# Antibody Fv substitutions against the copper chaperone CopZ

CopZ is a small protein that carries copper ions inside bacterial cells.

Target sequence: MKQQFSIEGMSCNHCAARVEETVSALDGVQKVKVNLKKANGTVKFDETKVQSEKICQAINGLGYKAEVI

Starting Fv, with heavy and light variable domains: VH: EVKLVESGGGLVQPGGSLSLSCAASGFTFSKHYMTWVRQPPGKALEWLALILSKKEKETTEYSASVKGRFTISRDNSQSILYLQMNALRAEDSATYYCTRPLGHTYYMLYWGQGTTLTVSS VL: DIQMTQSPASLSVSVGETVTITCRATKNIYYGLAWYQQKQGRSPQLLVYAANNLADGVPSRFSGSGSGTQFSLRINSLQSEDFGNYYCQHGLGFPLTFGGGTKLEIK

The site on CopZ includes helical residues H14, C15, A17, R18, E21, T22 and N60 to L62, strand residues E8 and K65, and loop residues G9, G63 and Y64. Residues without a prefix belong to the target, while H: and L: mark the binder's heavy and light chains. Numbering is sequential along each chain.

All structures and effects described here are predictions from a structural model, and none has been measured. Each variant is compared with the baseline, the best design up to that point, which is initially the starting Fv.

## L:A50V

L:A50, in CDR-L2, rests against G61 and is replaced by valine. The predicted verdict on L:A50V is greatly reduced binding. The model cannot place this variant on the target with confidence. Glycine has no side chain, so the alanine probably lies close to the target's backbone, with little room for a branched group.

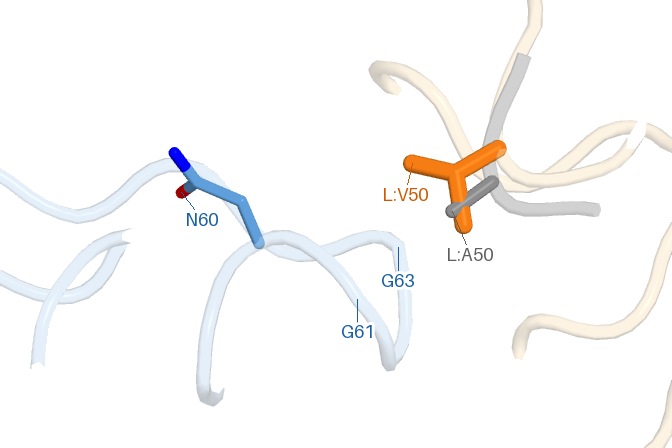
L:A50V beside N60, G61 and G63, with the old side chain in gray, the new one in orange and target residues in blue. Dashes in these pictures mark polar contacts in a single prediction; the text goes by what most predictions agree on, which may be fewer bonds.

## L:L92H

Histidine replaces L:L92, a CDR-L3 leucine in contact with G63 and Y64. Judged against the baseline, L:L92H confers no real change in predicted binding and is not adopted. The histidine meets G9 and hydrogen-bonds to the G63 backbone. Elsewhere, L:Y30 reaches Y64, the hydrogen bond from H:Y107 shifts from the backbone of L62 to that of G61, H:T105 leaves L62, and L:Y31 loses its backbone bond to G63. These gains and losses may cancel.

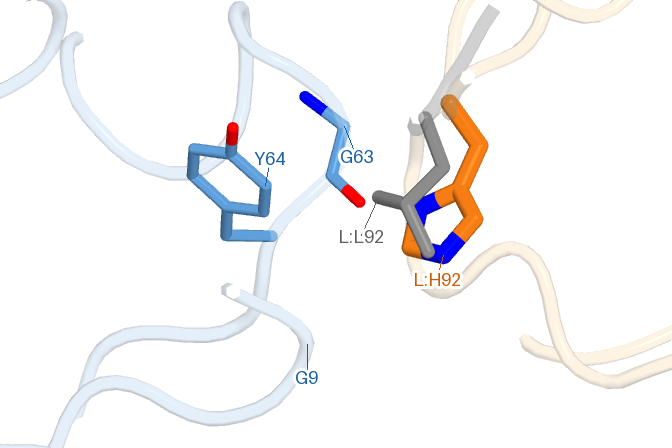
L:L92H with target residues G9, G63 and Y64.

## H:T105Q

H:T105, in CDR-H3, lies against L62 and becomes glutamine. Our calculations indicate that H:T105Q strongly disfavors complex formation. No reliable binding geometry emerges. A compact threonine can offer its methyl group to a leucine, whereas the longer, polar glutamine may fit this spot poorly.

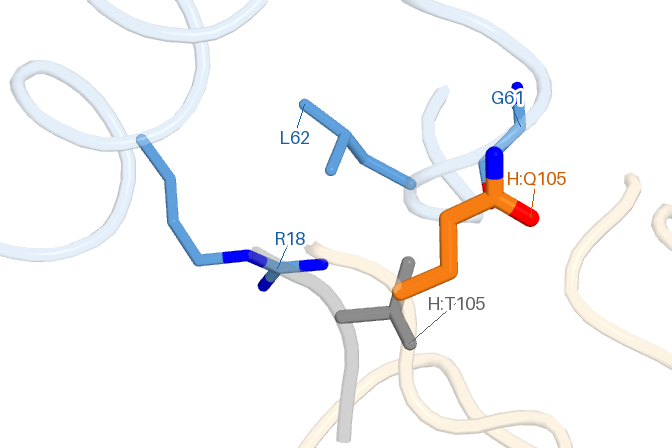
H:T105Q with target residues R18, G61 and L62.

## L:A50L

The alanine touching G61, L:A50, is exchanged for leucine. With L:A50L introduced, the predicted affinity falls sharply. The placement of the Fv becomes uncertain. Leucine branches farther from the backbone than valine does, so the shared difficulty is probably size.

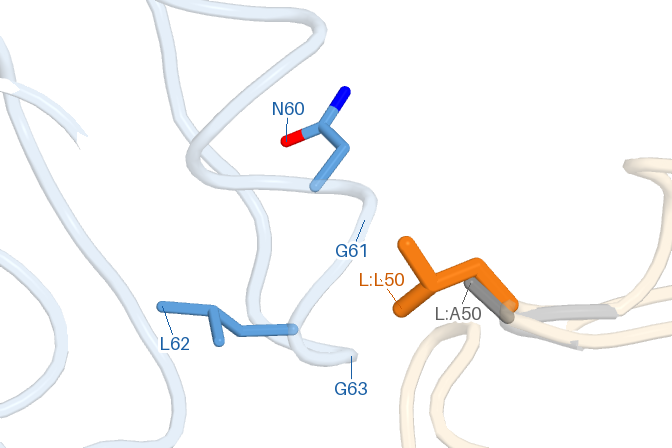
L:A50L laid onto the baseline's pose, with target residues N60, G61, L62 and G63.

## H:L52K

Lysine takes the place of H:L52, a CDR-H2 leucine that leans on the target's H14. Due to H:L52K, the modelled interaction is severely undermined. There is no dependable complex to inspect. Plausibly, a flexible, charged side chain is a poor replacement for a nonpolar surface against the histidine ring.

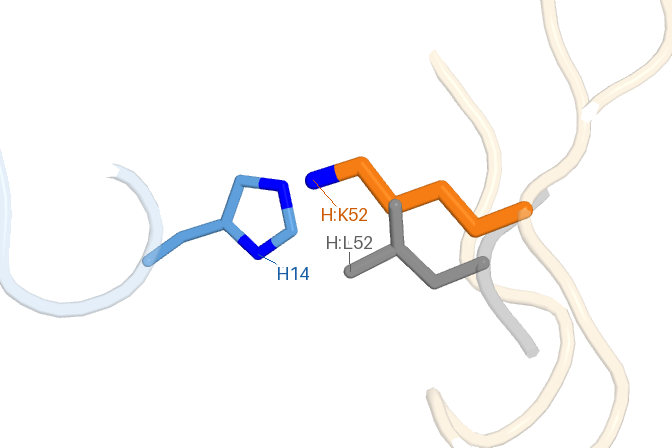
H:L52K with target residue H14.

## L:L92F

L:L92, which contacts G63 and Y64, becomes phenylalanine. The predicted verdict on L:L92F is reduced binding. The model does not settle on a trustworthy arrangement. Since histidine is tolerated, a ring as such is unlikely to be the problem, but phenylalanine is larger and its side chain cannot hydrogen-bond to the nearby backbone.

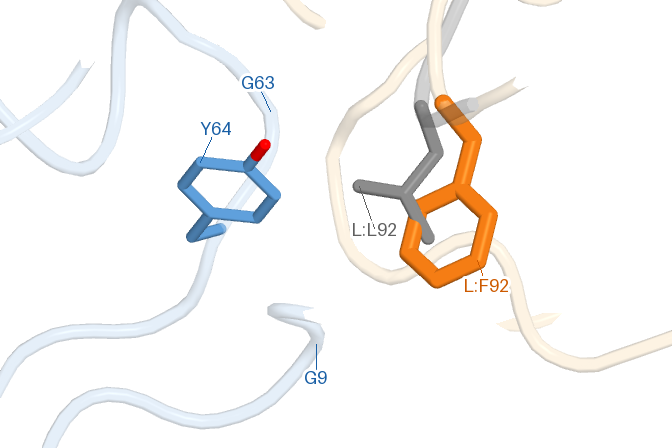
L:L92F with target residues G9, G63 and Y64.

## L:L92I

The same leucine beside G63 and Y64 is changed to isoleucine. Judged against the baseline, L:L92I leaves predicted binding about the same and is not retained. Isoleucine touches both residues, suggesting that a similar nonpolar volume serves equally well despite different branching.

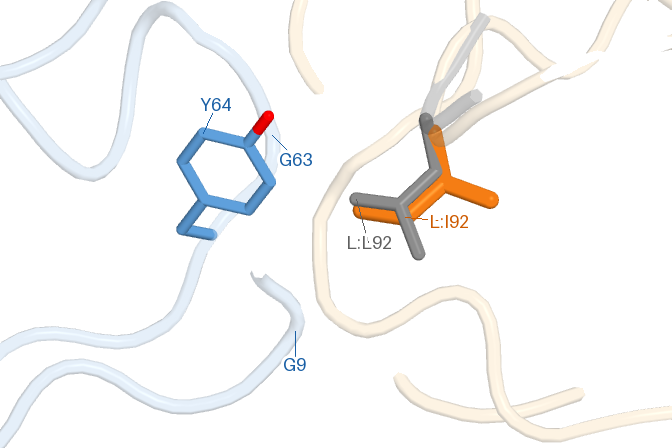
L:L92I with target residues G9, G63 and Y64.

## H:Y107F

H:Y107, in CDR-H3, hydrogen-bonds to the L62 backbone, and substitution with phenylalanine removes its hydroxyl. Our calculations indicate that H:Y107F favors complex formation, and it enters the baseline. The ring only grazes G61 and L62, so the contacts do not explain the gain. One possibility is that the hydrogen bond does not repay the cost of removing water from the hydroxyl.

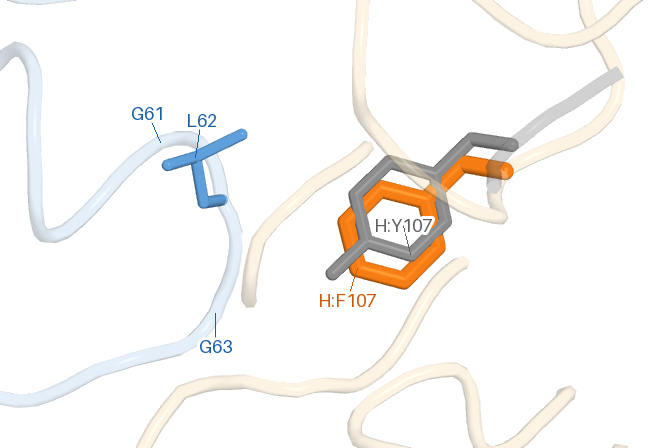
H:Y107F with target residues G61, L62 and G63.

## H:Y106L

In the current baseline, H:Y106 of CDR-H3 lies against R18 and hydrogen-bonds to it. It is replaced by leucine. With H:Y106L introduced, the predicted affinity rises, and the substitution is carried forward alongside H:Y107F. Leucine stays in contact with R18 without the hydrogen bond. A smaller side chain may be easier to accommodate beside this arginine.

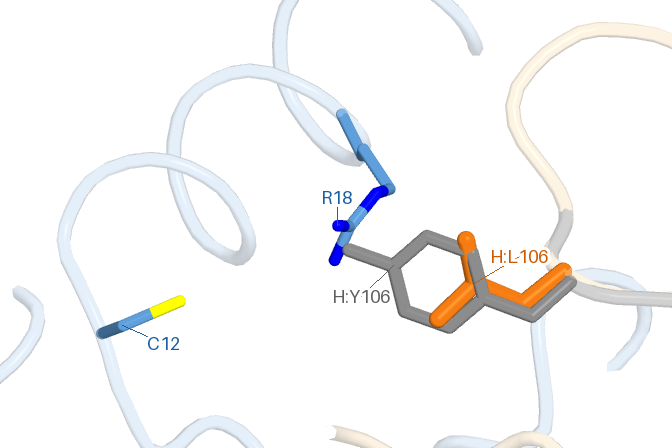
H:Y106L with target residues C12 and R18.

## L:Y31Q

Glutamine replaces L:Y31, a CDR-L1 tyrosine that covers N60, G63 and K65 and forms a backbone-to-backbone hydrogen bond with G63. Due to L:Y31Q, the modelled interaction is undermined. Glutamine keeps the bond and contact with G63 but loses N60 and K65, while H:T59 comes to touch H14. The broad ring probably supplies coverage that a narrower side chain cannot.

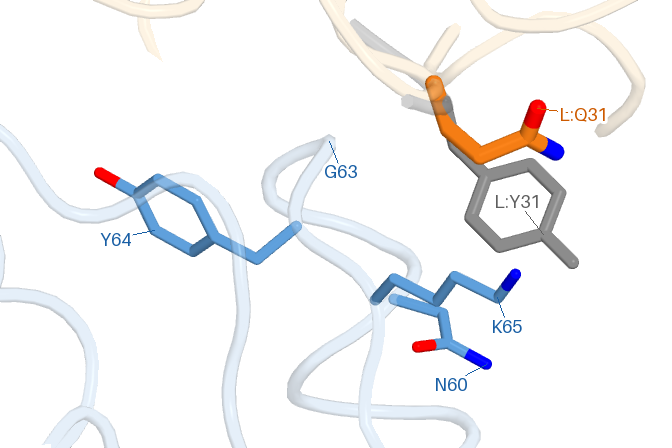
L:Y31Q with target residues N60, G63, Y64 and K65.

## L:N53R

L:N53, in CDR-L2, has no consistent contact with the target and becomes arginine. The predicted verdict on L:N53R is essentially unchanged binding, so the asparagine stays. Arginine reaches G61 and hydrogen-bonds to the Q57 backbone. At the edge of the site, such contacts may only just offset the cost of ordering a long side chain.

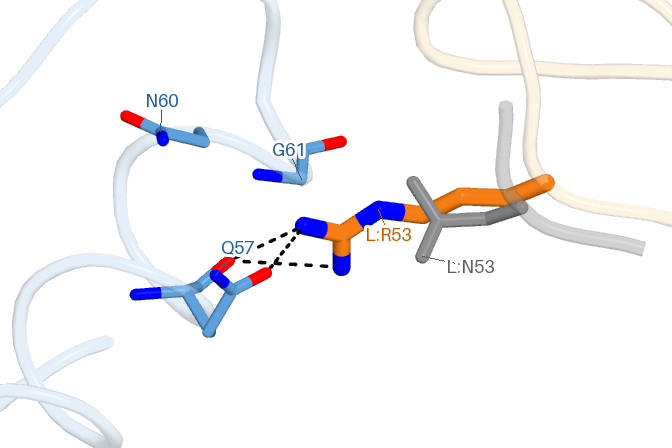
L:N53R with target residues Q57, N60 and G61.

## L:Y30E

L:Y30, in CDR-L1, spans E8, G9 and K65 and is exchanged for glutamate. Judged against the baseline, L:Y30E confers diminished predicted binding. Glutamate still touches E8 and K65 but loses G9, and it brings a negative charge close to that of E8. Both repulsion and loss of the ring's surface are likely to contribute.

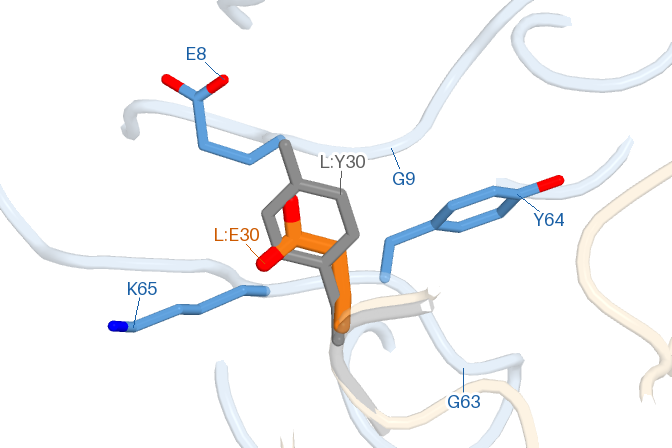
L:Y30E with target residues E8, G9, G63, Y64 and K65.

## L:Y30G

Substituting glycine for L:Y30 removes the side chain that meets E8, G9 and K65. Our calculations indicate that L:Y30G strongly disfavors complex formation. Glycine makes only glancing contact with G63 and K65. L:N28 gains a hydrogen bond to E8, but H:H104 no longer rests against R18 and E21, and H:E56 sits near the like charge of E21. These distant changes suggest that the tyrosine helps position the whole Fv, although added loop flexibility could also matter.

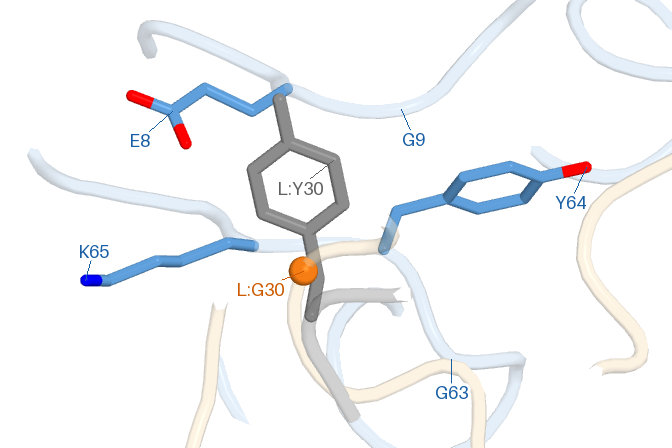
L:Y30G with target residues E8, G9, G63, Y64 and K65.

## L:A50H

Histidine replaces L:A50, the alanine next to G61. With L:A50H introduced, the predicted affinity drops steeply. The model finds no convincing way to seat the variant. A polar ring fares as poorly as valine and leucine, which supports a lack of space as the cause.

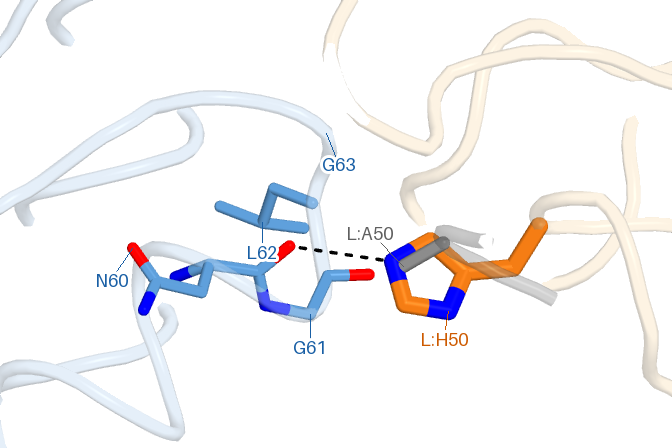
L:A50H with target residues N60, G61, L62 and G63.

## L:L92P

L:L92, lying against G63 and Y64, becomes proline. The modelled interaction is essentially undisturbed by L:L92P, and the baseline keeps its leucine. Proline preserves both contacts, although H:L106 loses touch with R18. The loop appears to accept proline's constrained backbone, and a compact side chain seems sufficient here.

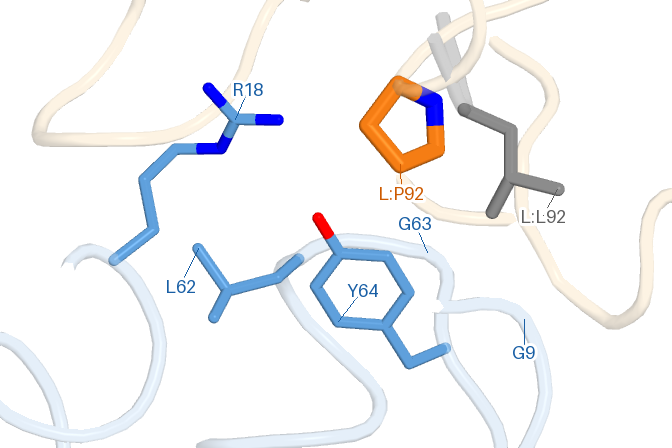
L:L92P with target residues G9, R18, L62, G63 and Y64.

## L:Y49L

L:Y49, a framework tyrosine that just brushes G61, is changed to leucine. The predicted verdict on L:Y49L is reduced binding. Leucine is similarly marginal at G61, and the L:L92 backbone gains hydrogen bonds to R18 and Y64. The contacts do not account for the loss; the tyrosine may support the neighboring binding loops.

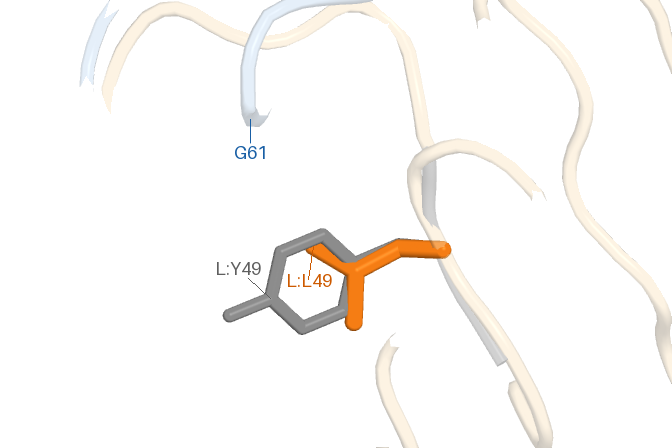
L:Y49L with target residue G61.

## H:E56M

Methionine replaces H:E56, a CDR-H2 glutamate in faint contact with H14 and A17. Judged against the baseline, H:E56M confers improved predicted binding and is carried forward. Methionine settles against A17 and R18. Its flexible, nonpolar chain probably suits the alanine and the arginine's hydrocarbon stem, and it removes an acid from the vicinity of E21. The L:L92 backbone also gains hydrogen bonds to R18 and Y64, but these appear with L:Y49L too and are unlikely to explain the gain alone.

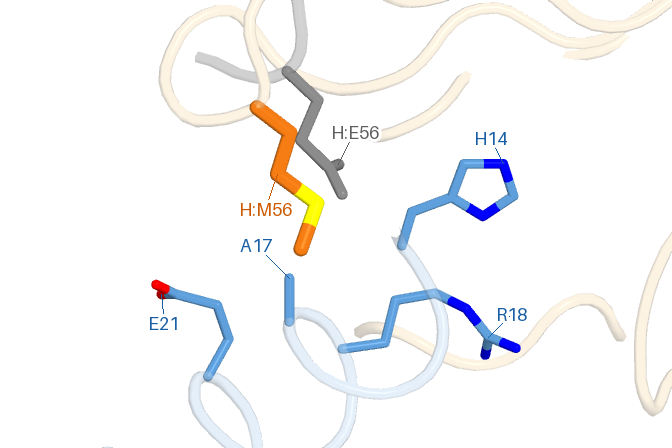
H:E56M with target residues H14, A17, R18 and E21.

## H:L106D

H:L106, the leucine now resting on R18, becomes aspartate. Our calculations indicate that H:L106D is roughly neutral toward complex formation, so leucine is retained. Aspartate forms a salt bridge with R18, while contact between H:F107 and L62 disappears, as do the L:L92 backbone bonds to R18 and Y64. The charge pair may offset those losses. Similar results for leucine and aspartate suggest that the earlier gain owes more to replacing a bulky ring than to hydrophobicity.

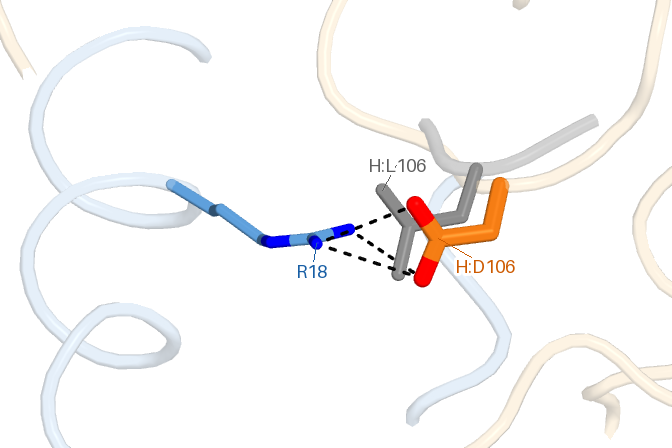
H:L106D with target residue R18.

## The resulting design

The best design carries H:Y107F, H:Y106L and H:E56M, with the light chain unchanged. It is predicted to bind far better than the starting Fv, and its interface is modelled with confidence.

Final sequence: VH: EVKLVESGGGLVQPGGSLSLSCAASGFTFSKHYMTWVRQPPGKALEWLALILSKKMKETTEYSASVKGRFTISRDNSQSILYLQMNALRAEDSATYYCTRPLGHTLFMLYWGQGTTLTVSS VL: DIQMTQSPASLSVSVGETVTITCRATKNIYYGLAWYQQKQGRSPQLLVYAANNLADGVPSRFSGSGSGTQFSLRINSLQSEDFGNYYCQHGLGFPLTFGGGTKLEIK

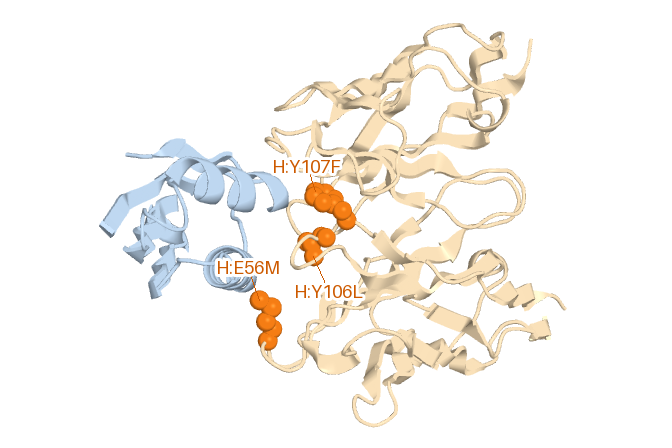
The whole final complex, with CopZ in pale blue, the Fv in pale orange and side chains that differ from the start as orange spheres.

## What CopZ wants from a binder

Along the helix from H14 to E21, the predictions favor nonpolar contact: leucine at H:52 against H14, and methionine at H:56 against A17 and R18. At H:106, leucine is preferred to tyrosine beside R18, and aspartate does about as well as leucine. The final model also has H:Y33 on R18, H:H104 on R18 and E21, a salt bridge from H:K55 to E21, and H:E61 and L:F94 at H14, although none of these positions is tested by substitution.

Around G61 and L62, the predictions favor a small residue at L:50, compact threonine at H:105 and phenylalanine over tyrosine at H:107. Toward E8, G9, N60 and K65, they favor the broad rings of L:Y30 and L:Y31, with the backbones of L:Y31 and L:G32 hydrogen-bonded to G63. L:92 is more permissive, accepting leucine, isoleucine, proline or histidine.

The changes predicted to be most damaging are enlarging L:A50, placing lysine at H:52 or glutamine at H:105, and stripping the side chain from L:Y30. Glutamate at L:30, glutamine at L:31, leucine at L:49 and phenylalanine at L:92 are also disfavored. An added hydrogen bond or salt bridge does not by itself bring better predicted binding at this site, where the fit of each side chain appears to matter more.